# A nanobody against a bacterial anti-sigma factor antagonist

The target was a bacterial anti-sigma factor antagonist, a type of protein that helps regulate transcription.

Target sequence: MKIKSRIDESIAILEIEGSLSSEEKLIFEKEINQYVEKKLNLVLDLSKVTFIDSTTLGSLVKYYSIYRKENKHILMASINRQIYDVFQLTGIAKQIQIFDSTQKAIDFIRGS

The site centered on two helical stretches of the target, S54 to R68 and V86 to Q95, the latter interrupted by a loop at G91. The binder was a nanobody, numbered here sequentially rather than by an antibody scheme.

Starting design: EVQLVESGGGLVQAGGSLRLSCVASGITLSNGILAWYRQPPGNERDWVATIFGGYTRYADSVKGRFTVSRDNAKNTLYLQMNSLEPEDTATYYCWDSNNRIWGQGTLVTVSS

In silico complex, binder last:
Amino acid sequence: MKIKSRIDESIAILEIEGSLSSEEKLIFEKEINQYVEKKLNLVLDLSKVTFIDSTTLGSLVKYYSIYRKENKHILMASINRQIYDVFQLTGIAKQIQIFDSTQKAIDFIRGS
Amino acid sequence: EVQLVESGGGLVQAGGSLRLSCVASGITLSNGILAWYRQPPGNERDWVATIFGGYTRYADSVKGRFTVSRDNAKNTLYLQMNSLEPEDTATYYCWDSNNRIWGQGTLVTVSS
Repeated sequence: MKIKSRIDESIAILEIEGSLSSEEKLIFEKEINQYVEKKLNLVLDLSKVTFIDSTTLGSLVKYYSIYRKENKHILMASINRQIYDVFQLTGIAKQIQIFDSTQKAIDFIRGS
Repeated sequence: EVQLVESGGGLVQAGGSLRLSCVASGITLSNGILAWYRQPPGNERDWVATIFGGYTRYADSVKGRFTVSRDNAKNTLYLQMNSLEPEDTATYYCWDSNNRIWGQGTLVTVSS
């Protein structure tokens, strides 16, 4: 798993590549937690994510709750059909809004 | 060989209860994204419940009446169905999202 992060005018963007599995949970959460602490909106670019397991999905449910309490956005962008089906099955698609591209997610945050 | 086998279906009167089981072989369910679906006669397969990472989700039509659970030691997924209604009549299938496999199904018939 590789994570590239950047900040675009108070929006954190995490580009994630590979598998989101239990072995990478600590790295994944460490990266997100720094932006939680900075109180930044978050966009997860999942265009290069190939697999996600139940442990990492549990982390997403946790972070949705945190972001909701802070009145901040956590959004997802550019997922493939396989990952989208998992998010529908787990209900994450009803909690975390999914966009076709990272730029559309950024535009959503700035228009709200 | 990898397979999921459902059991516990049968004929039950409205208001009754049934417990369905889904036993896995050739794979481990412990870290799975697991679901129950049902297919009413002449209809498409509908989502019922999901269990993943310590979380559960339910379709609105079964919320409060059905409980999904997992026994990792027995490699088994369960669906406890209470307060059954005729509209719950369907073939019930378990689904393992990680391995993309379905069970063969177990028929539940609820009589009025």

Nothing was measured: the structures were predicted, and each change was judged by how a model rated the interface. Every candidate was made from, and compared with, the best design up to then, called the working design.

## The CDR loops around the target's S54

The first candidate combined I33→L, R57→T and R100→T, and it underperformed badly in silico. The binder's I33 had rested against the target's D53, S54 and L57, its R57 against T90 and G91, and its R100 against Q82. The variant could not be placed reliably, which left the responsible change unknown.

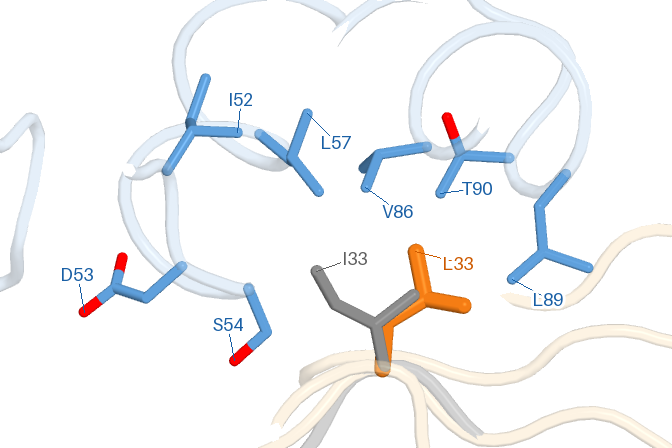
I33→L overlaid on the earlier pose near target S54, L57 and V86, with the old side chain gray, the new one orange and the target's residues blue. Each close-up shows one of several predicted models, with close polar atoms joined by dashes; some don't hold up in repeat predictions, and the text doesn't count them.

G32→N with Y55→E came out about level. The binder's N32 formed a backbone hydrogen bond to target S54, as did its G53, but N31 lost one. E55 kept the tyrosine's contact with target V61 while giving up G58, and the binder's A35 left target L89. Gains and losses may have canceled, and the starting design stayed.

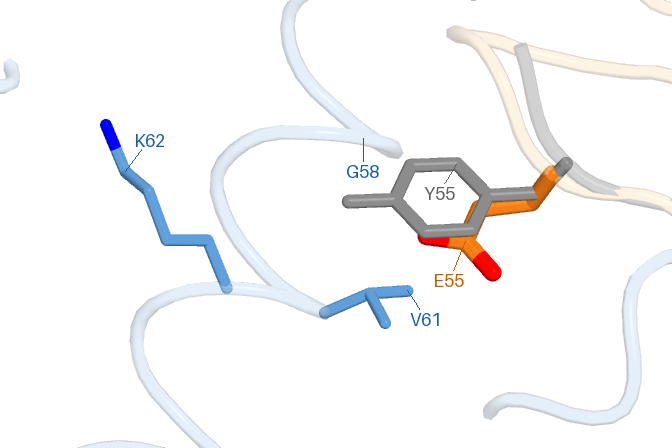
Y55→E beside target G58, V61 and K62.

Next came G54→D and N98→Q, which together outperformed the start in silico. In CDR3, N98 had only grazed target F51, whereas the longer glutamine lay against it and hydrogen bonded to the backbone of I52. Binder position 54 had no consistent contact either way, so the extra reach at 98 was the likelier, though untested, explanation. Both changes entered the working design.

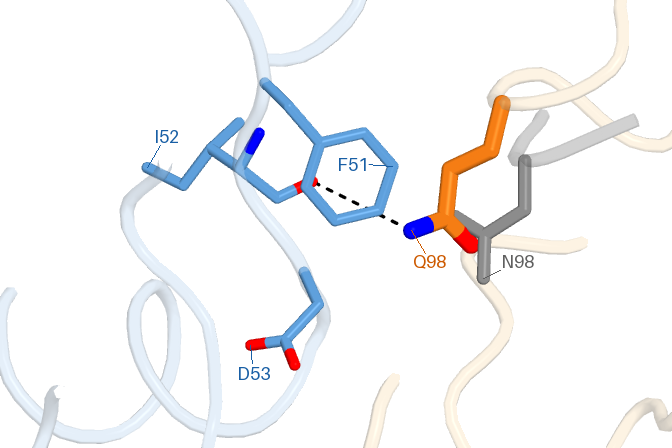
N98→Q beside target F51, I52 and D53.

Pairing N31→G with S97→L was expected to hurt. The binder's L97 settled against target V86, which serine had hardly reached, but position 31 lost its backbone-to-backbone hydrogen bond with target S54. Glycine's flexibility may have loosened CDR1.

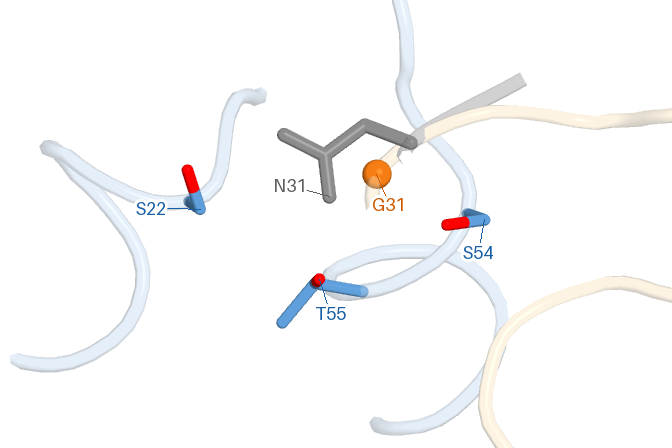
N31→G near target S22, S54 and T55.

## CDR2 and the surface around V61

A candidate carrying I33→Q and F52→L fell far below the working design, with no trustworthy pose. The binder's I33 had covered target D53, S54, L57 and V86, and its F52 had met L57 and T90. A polar amide and a smaller side chain plausibly covered this largely nonpolar surface less well.

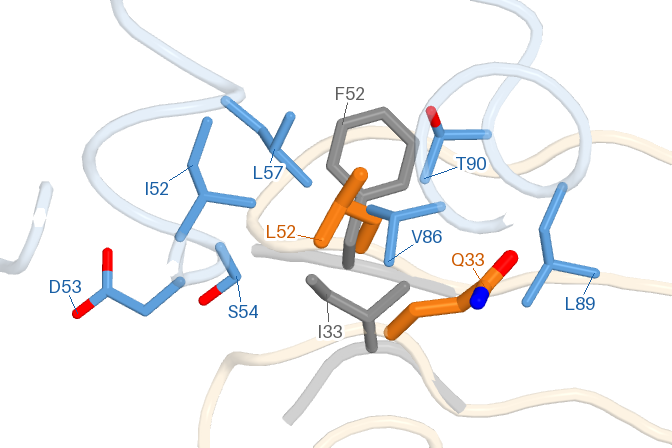
I33→Q and F52→L overlaid on the earlier pose, near target S54, L57, V86 and T90.

G53→T with Y55→E also underperformed by a wide margin, and no dependable pose emerged. The binder's G53 had brushed target S54, while Y55 had lain across G58 and V61. Since E55 had been tolerated in the second candidate, suspicion fell on the branched threonine, which may not have fitted a turn built around glycine.

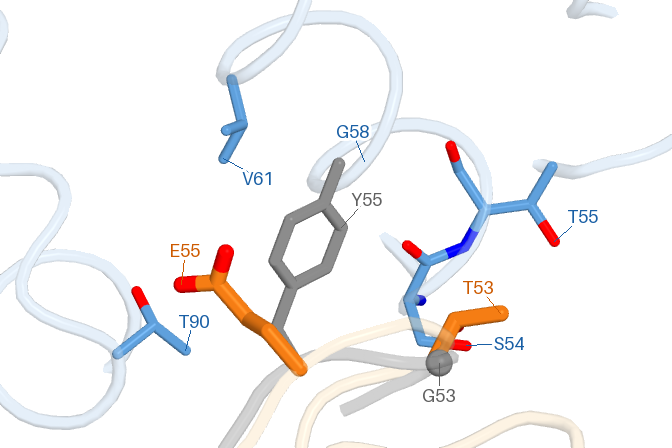
G53→T and Y55→E overlaid on the earlier pose, near target S54, G58 and V61.

The combination of N31→G, Y55→E and N99→S was predicted to hurt. The binder's G31 lost the hydrogen bonds to target S54, E55 held V61 but not G58, and position 99 stayed clear of the target. New contacts from binder F52 to G58 and from W95 to L89 apparently did not compensate.

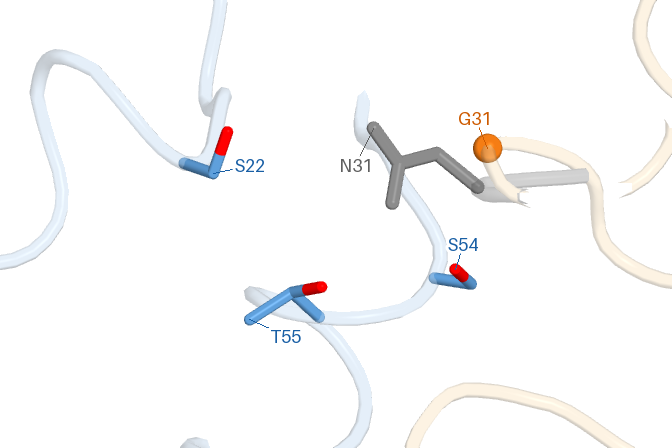
N31→G with target S22, S54 and T55.

Y55→E alongside S97→L underperformed in silico. The binder's L97 reached target V86 and L89, a reasonable nonpolar match, but E55 again covered less than tyrosine. Binder I33 also came away from target D53, and Y37 from L89, so the leucine's gain may have been outweighed.

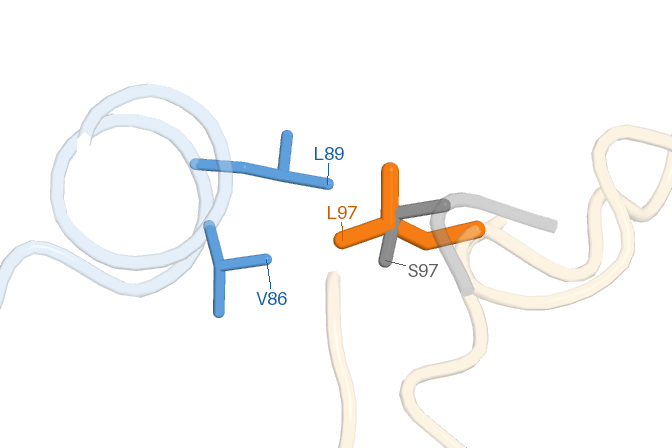
S97→L beside target V86 and L89.

## The stretch from V86 to Q95

The next candidate brought together G32→N, Y55→E and R57→L, and it outperformed the working design in silico. The binder's R57 had lain on target T90 and G91 and hydrogen bonded to the backbone of L89, but its positive charge sat near K94. With leucine there, the pose shifted, and the side chain nestled among target V61, Y64, I92 and Q95.

In this arrangement the binder's E55 reached target K62, an opposite charge, as well as G58 and V61, while N32 had no lasting contact. The framework engaged too, with W47 against target T90 and G91 and Y37 hydrogen bonding to the L89 backbone. The other two changes had made no difference on the starting design, which suggested that trading a repelled charge for a nonpolar fit mattered most, although R57→L was never tried alone. All three were carried forward.

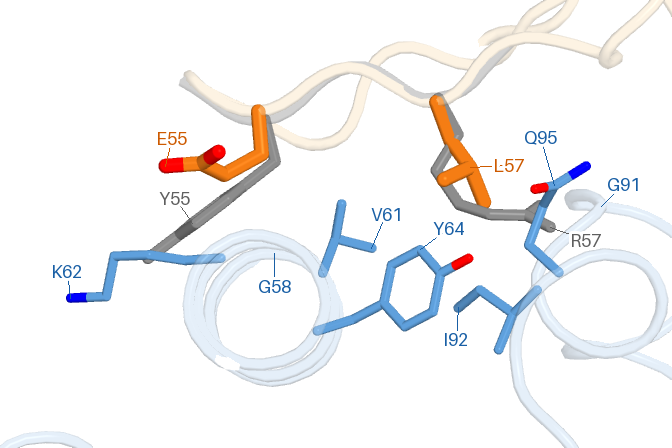
R57→L and Y55→E near target V61, K62, Y64, I92 and Q95, with the old binder overlaid on the new pose.

I33→V with S97→L was expected to help, and both joined the working design. The smaller valine kept target S54 and let go of T90, while leucine gave binder position 97 a contact with V86 that serine lacked. S97→L had appeared in two underperforming candidates, so its value seemed to depend on the pose or the accompanying changes.

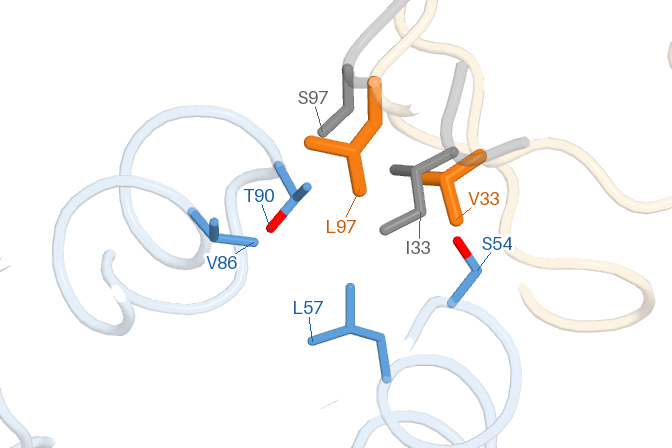
I33→V and S97→L near target S54, L57, V86 and T90.

Changing T50→V, L97→G and R100→Y together brought a large predicted loss and left the pose uncertain. The binder's T50 had hydrogen bonded to the backbone of target T90, and valine has a similar shape but no hydroxyl. Glycine removed the side chain that met target V86, while R100 had only skimmed V86 and L89. Either of the first two changes could have been costly.

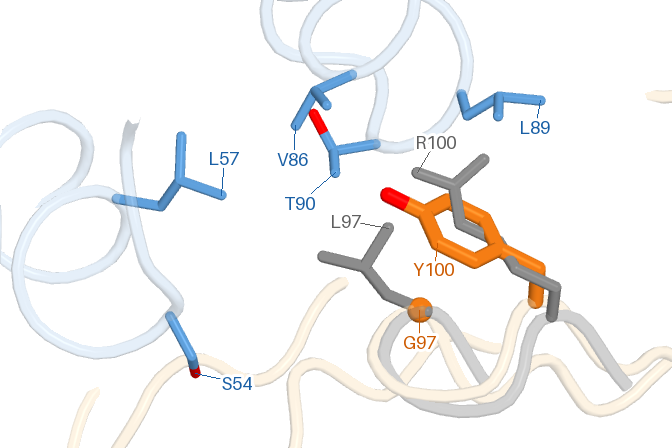
L97→G and R100→Y with target V86, L89 and T90.

## CDR1 beside S54

N31→I with V33→P underperformed in silico. The binder's P33 still touched target S54, and I31 even gained a backbone hydrogen bond to it, so the contacts did not explain the decline. Proline's rigid backbone may have strained the loop.

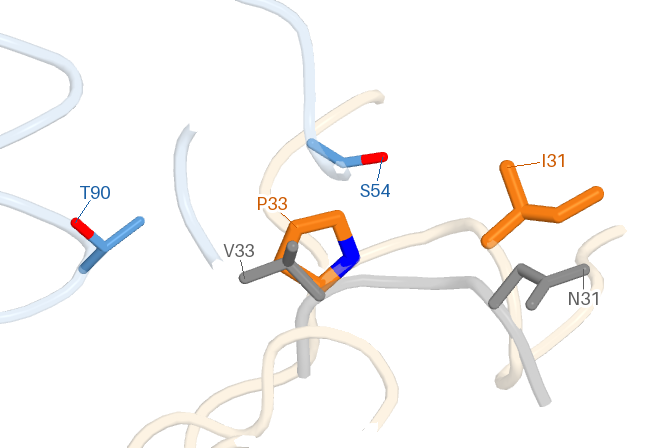
N31→I and V33→P near target S54 and T90.

V33→N and R100→I were likewise expected to hurt. The binder's N33 stayed against target S54 and added a hydrogen bond to its backbone, while I100 lost arginine's faint contact with V86 and L89. Partly burying a polar amide may have cost more than the bond returned.

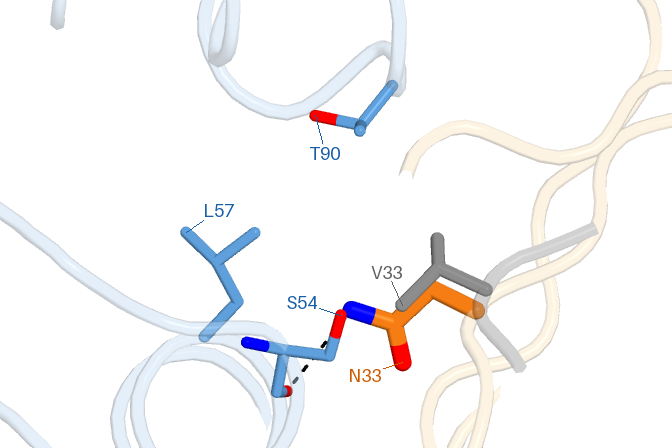
V33→N near target S54, L57 and T90.

## CDR2 between V61 and T90

The candidate with T50→E, F52→Y and W95→Y underperformed severely, and its placement was unreliable. The binder's F52 had sat among target L57, G58, V61, T90 and I92, a setting with perhaps little room for a hydroxyl. Glutamate put a longer, charged group where T50 had met target T90, and tyrosine shrank the ring that had rested on L89. Their effects could not be separated.

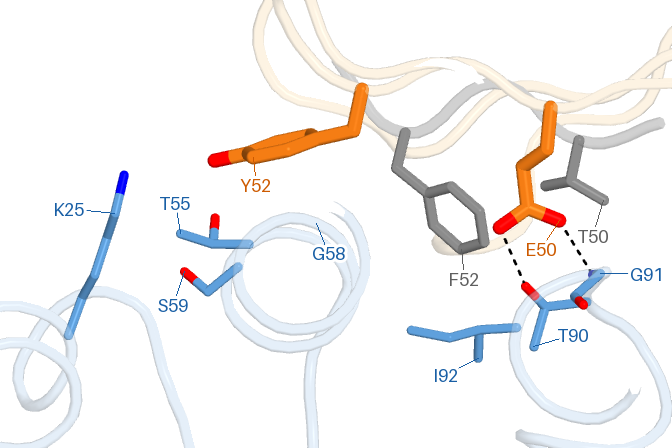
T50→E and F52→Y near target G58, T90, G91 and I92.

T50→Q with L57→A was expected to hurt greatly and gave no convincing pose. Alanine was probably too short to span target V61, Y64, I92 and Q95 as the binder's leucine had. Glutamine, though polar, may have been too long to reproduce threonine's bond to the target T90 backbone.

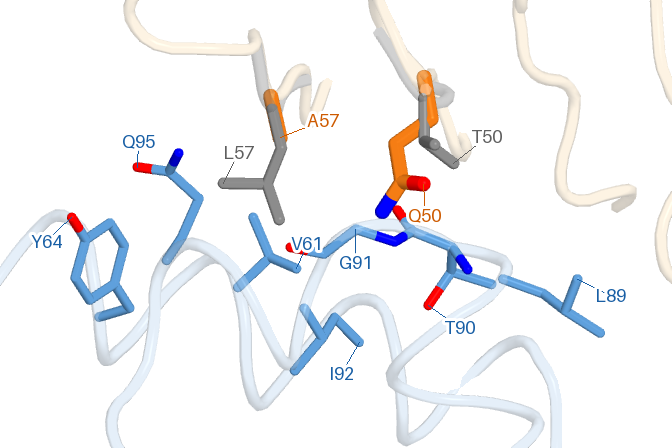
T50→Q and L57→A overlaid on the earlier pose, near target V61, Y64, T90 and I92.

E55→F with L57→R fell far short of the working design in silico. The pose shifted, and the binder's arginine returned to target T90 and G91, again near the like charge of K94. F55 covered target G58, V61 and K62 but offered the lysine no opposite charge. Binder N31 regained hydrogen bonds to target S54, while Y37 and W47 lost theirs to the L89 and T90 backbone. This near reversal supported the idea that positions 55 and 57 together set the pose.

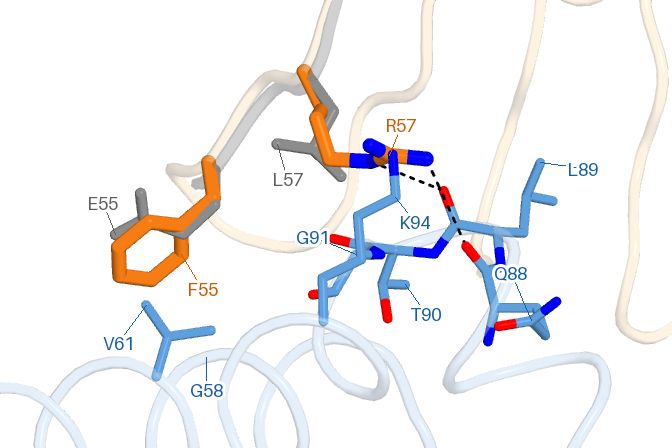
E55→F and L57→R near target V61, T90, G91 and K94, with the old binder overlaid on the new pose.

## What the target wants

The best design came from the tenth candidate and carried G32→N, I33→V, G54→D, Y55→E, R57→L, S97→L and N98→Q. It far outperformed the start in silico, with a confidently predicted interface.

Final design: EVQLVESGGGLVQAGGSLRLSCVASGITLSNNVLAWYRQPPGNERDWVATIFGDETLYADSVKGRFTVSRDNAKNTLYLQMNSLEPEDTATYYCWDLQNRIWGQGTLVTVSS

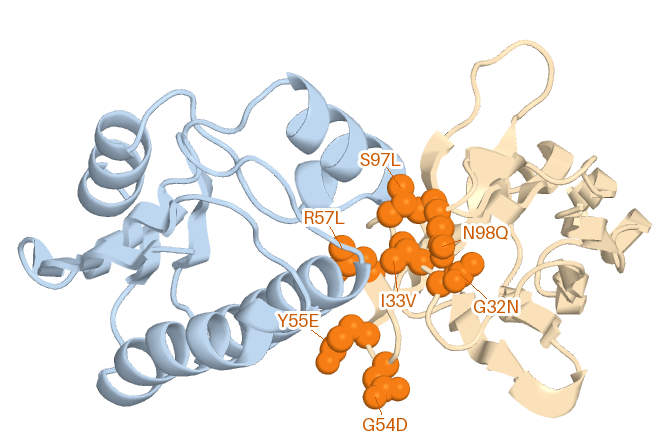
The whole final complex, with the target pale blue, the binder pale orange and the side chains that differ from the start as orange spheres.

The predictions favored a nonpolar center in CDR2, with the binder's F52 among target L57, V61 and I92, and leucine at binder position 57 against V61, Y64 and I92. Glutamate at 55 suited target K62, but only in the shifted pose. Binder Y37, W47 and the short, polar T50 hydrogen bonded to the backbone of target L89 and T90. At the edges, the model preferred a compact nonpolar V33 by target S54, with W95 on L89 and L97 on V86.

The predictions argued against arginine at binder position 57 near target K94, and against glycine at 31 or polar amides and proline at 33. Every candidate that replaced T50, F52 or G53 fared much worse. Because changes always came in groups, these preferences remained inferences about computed complexes.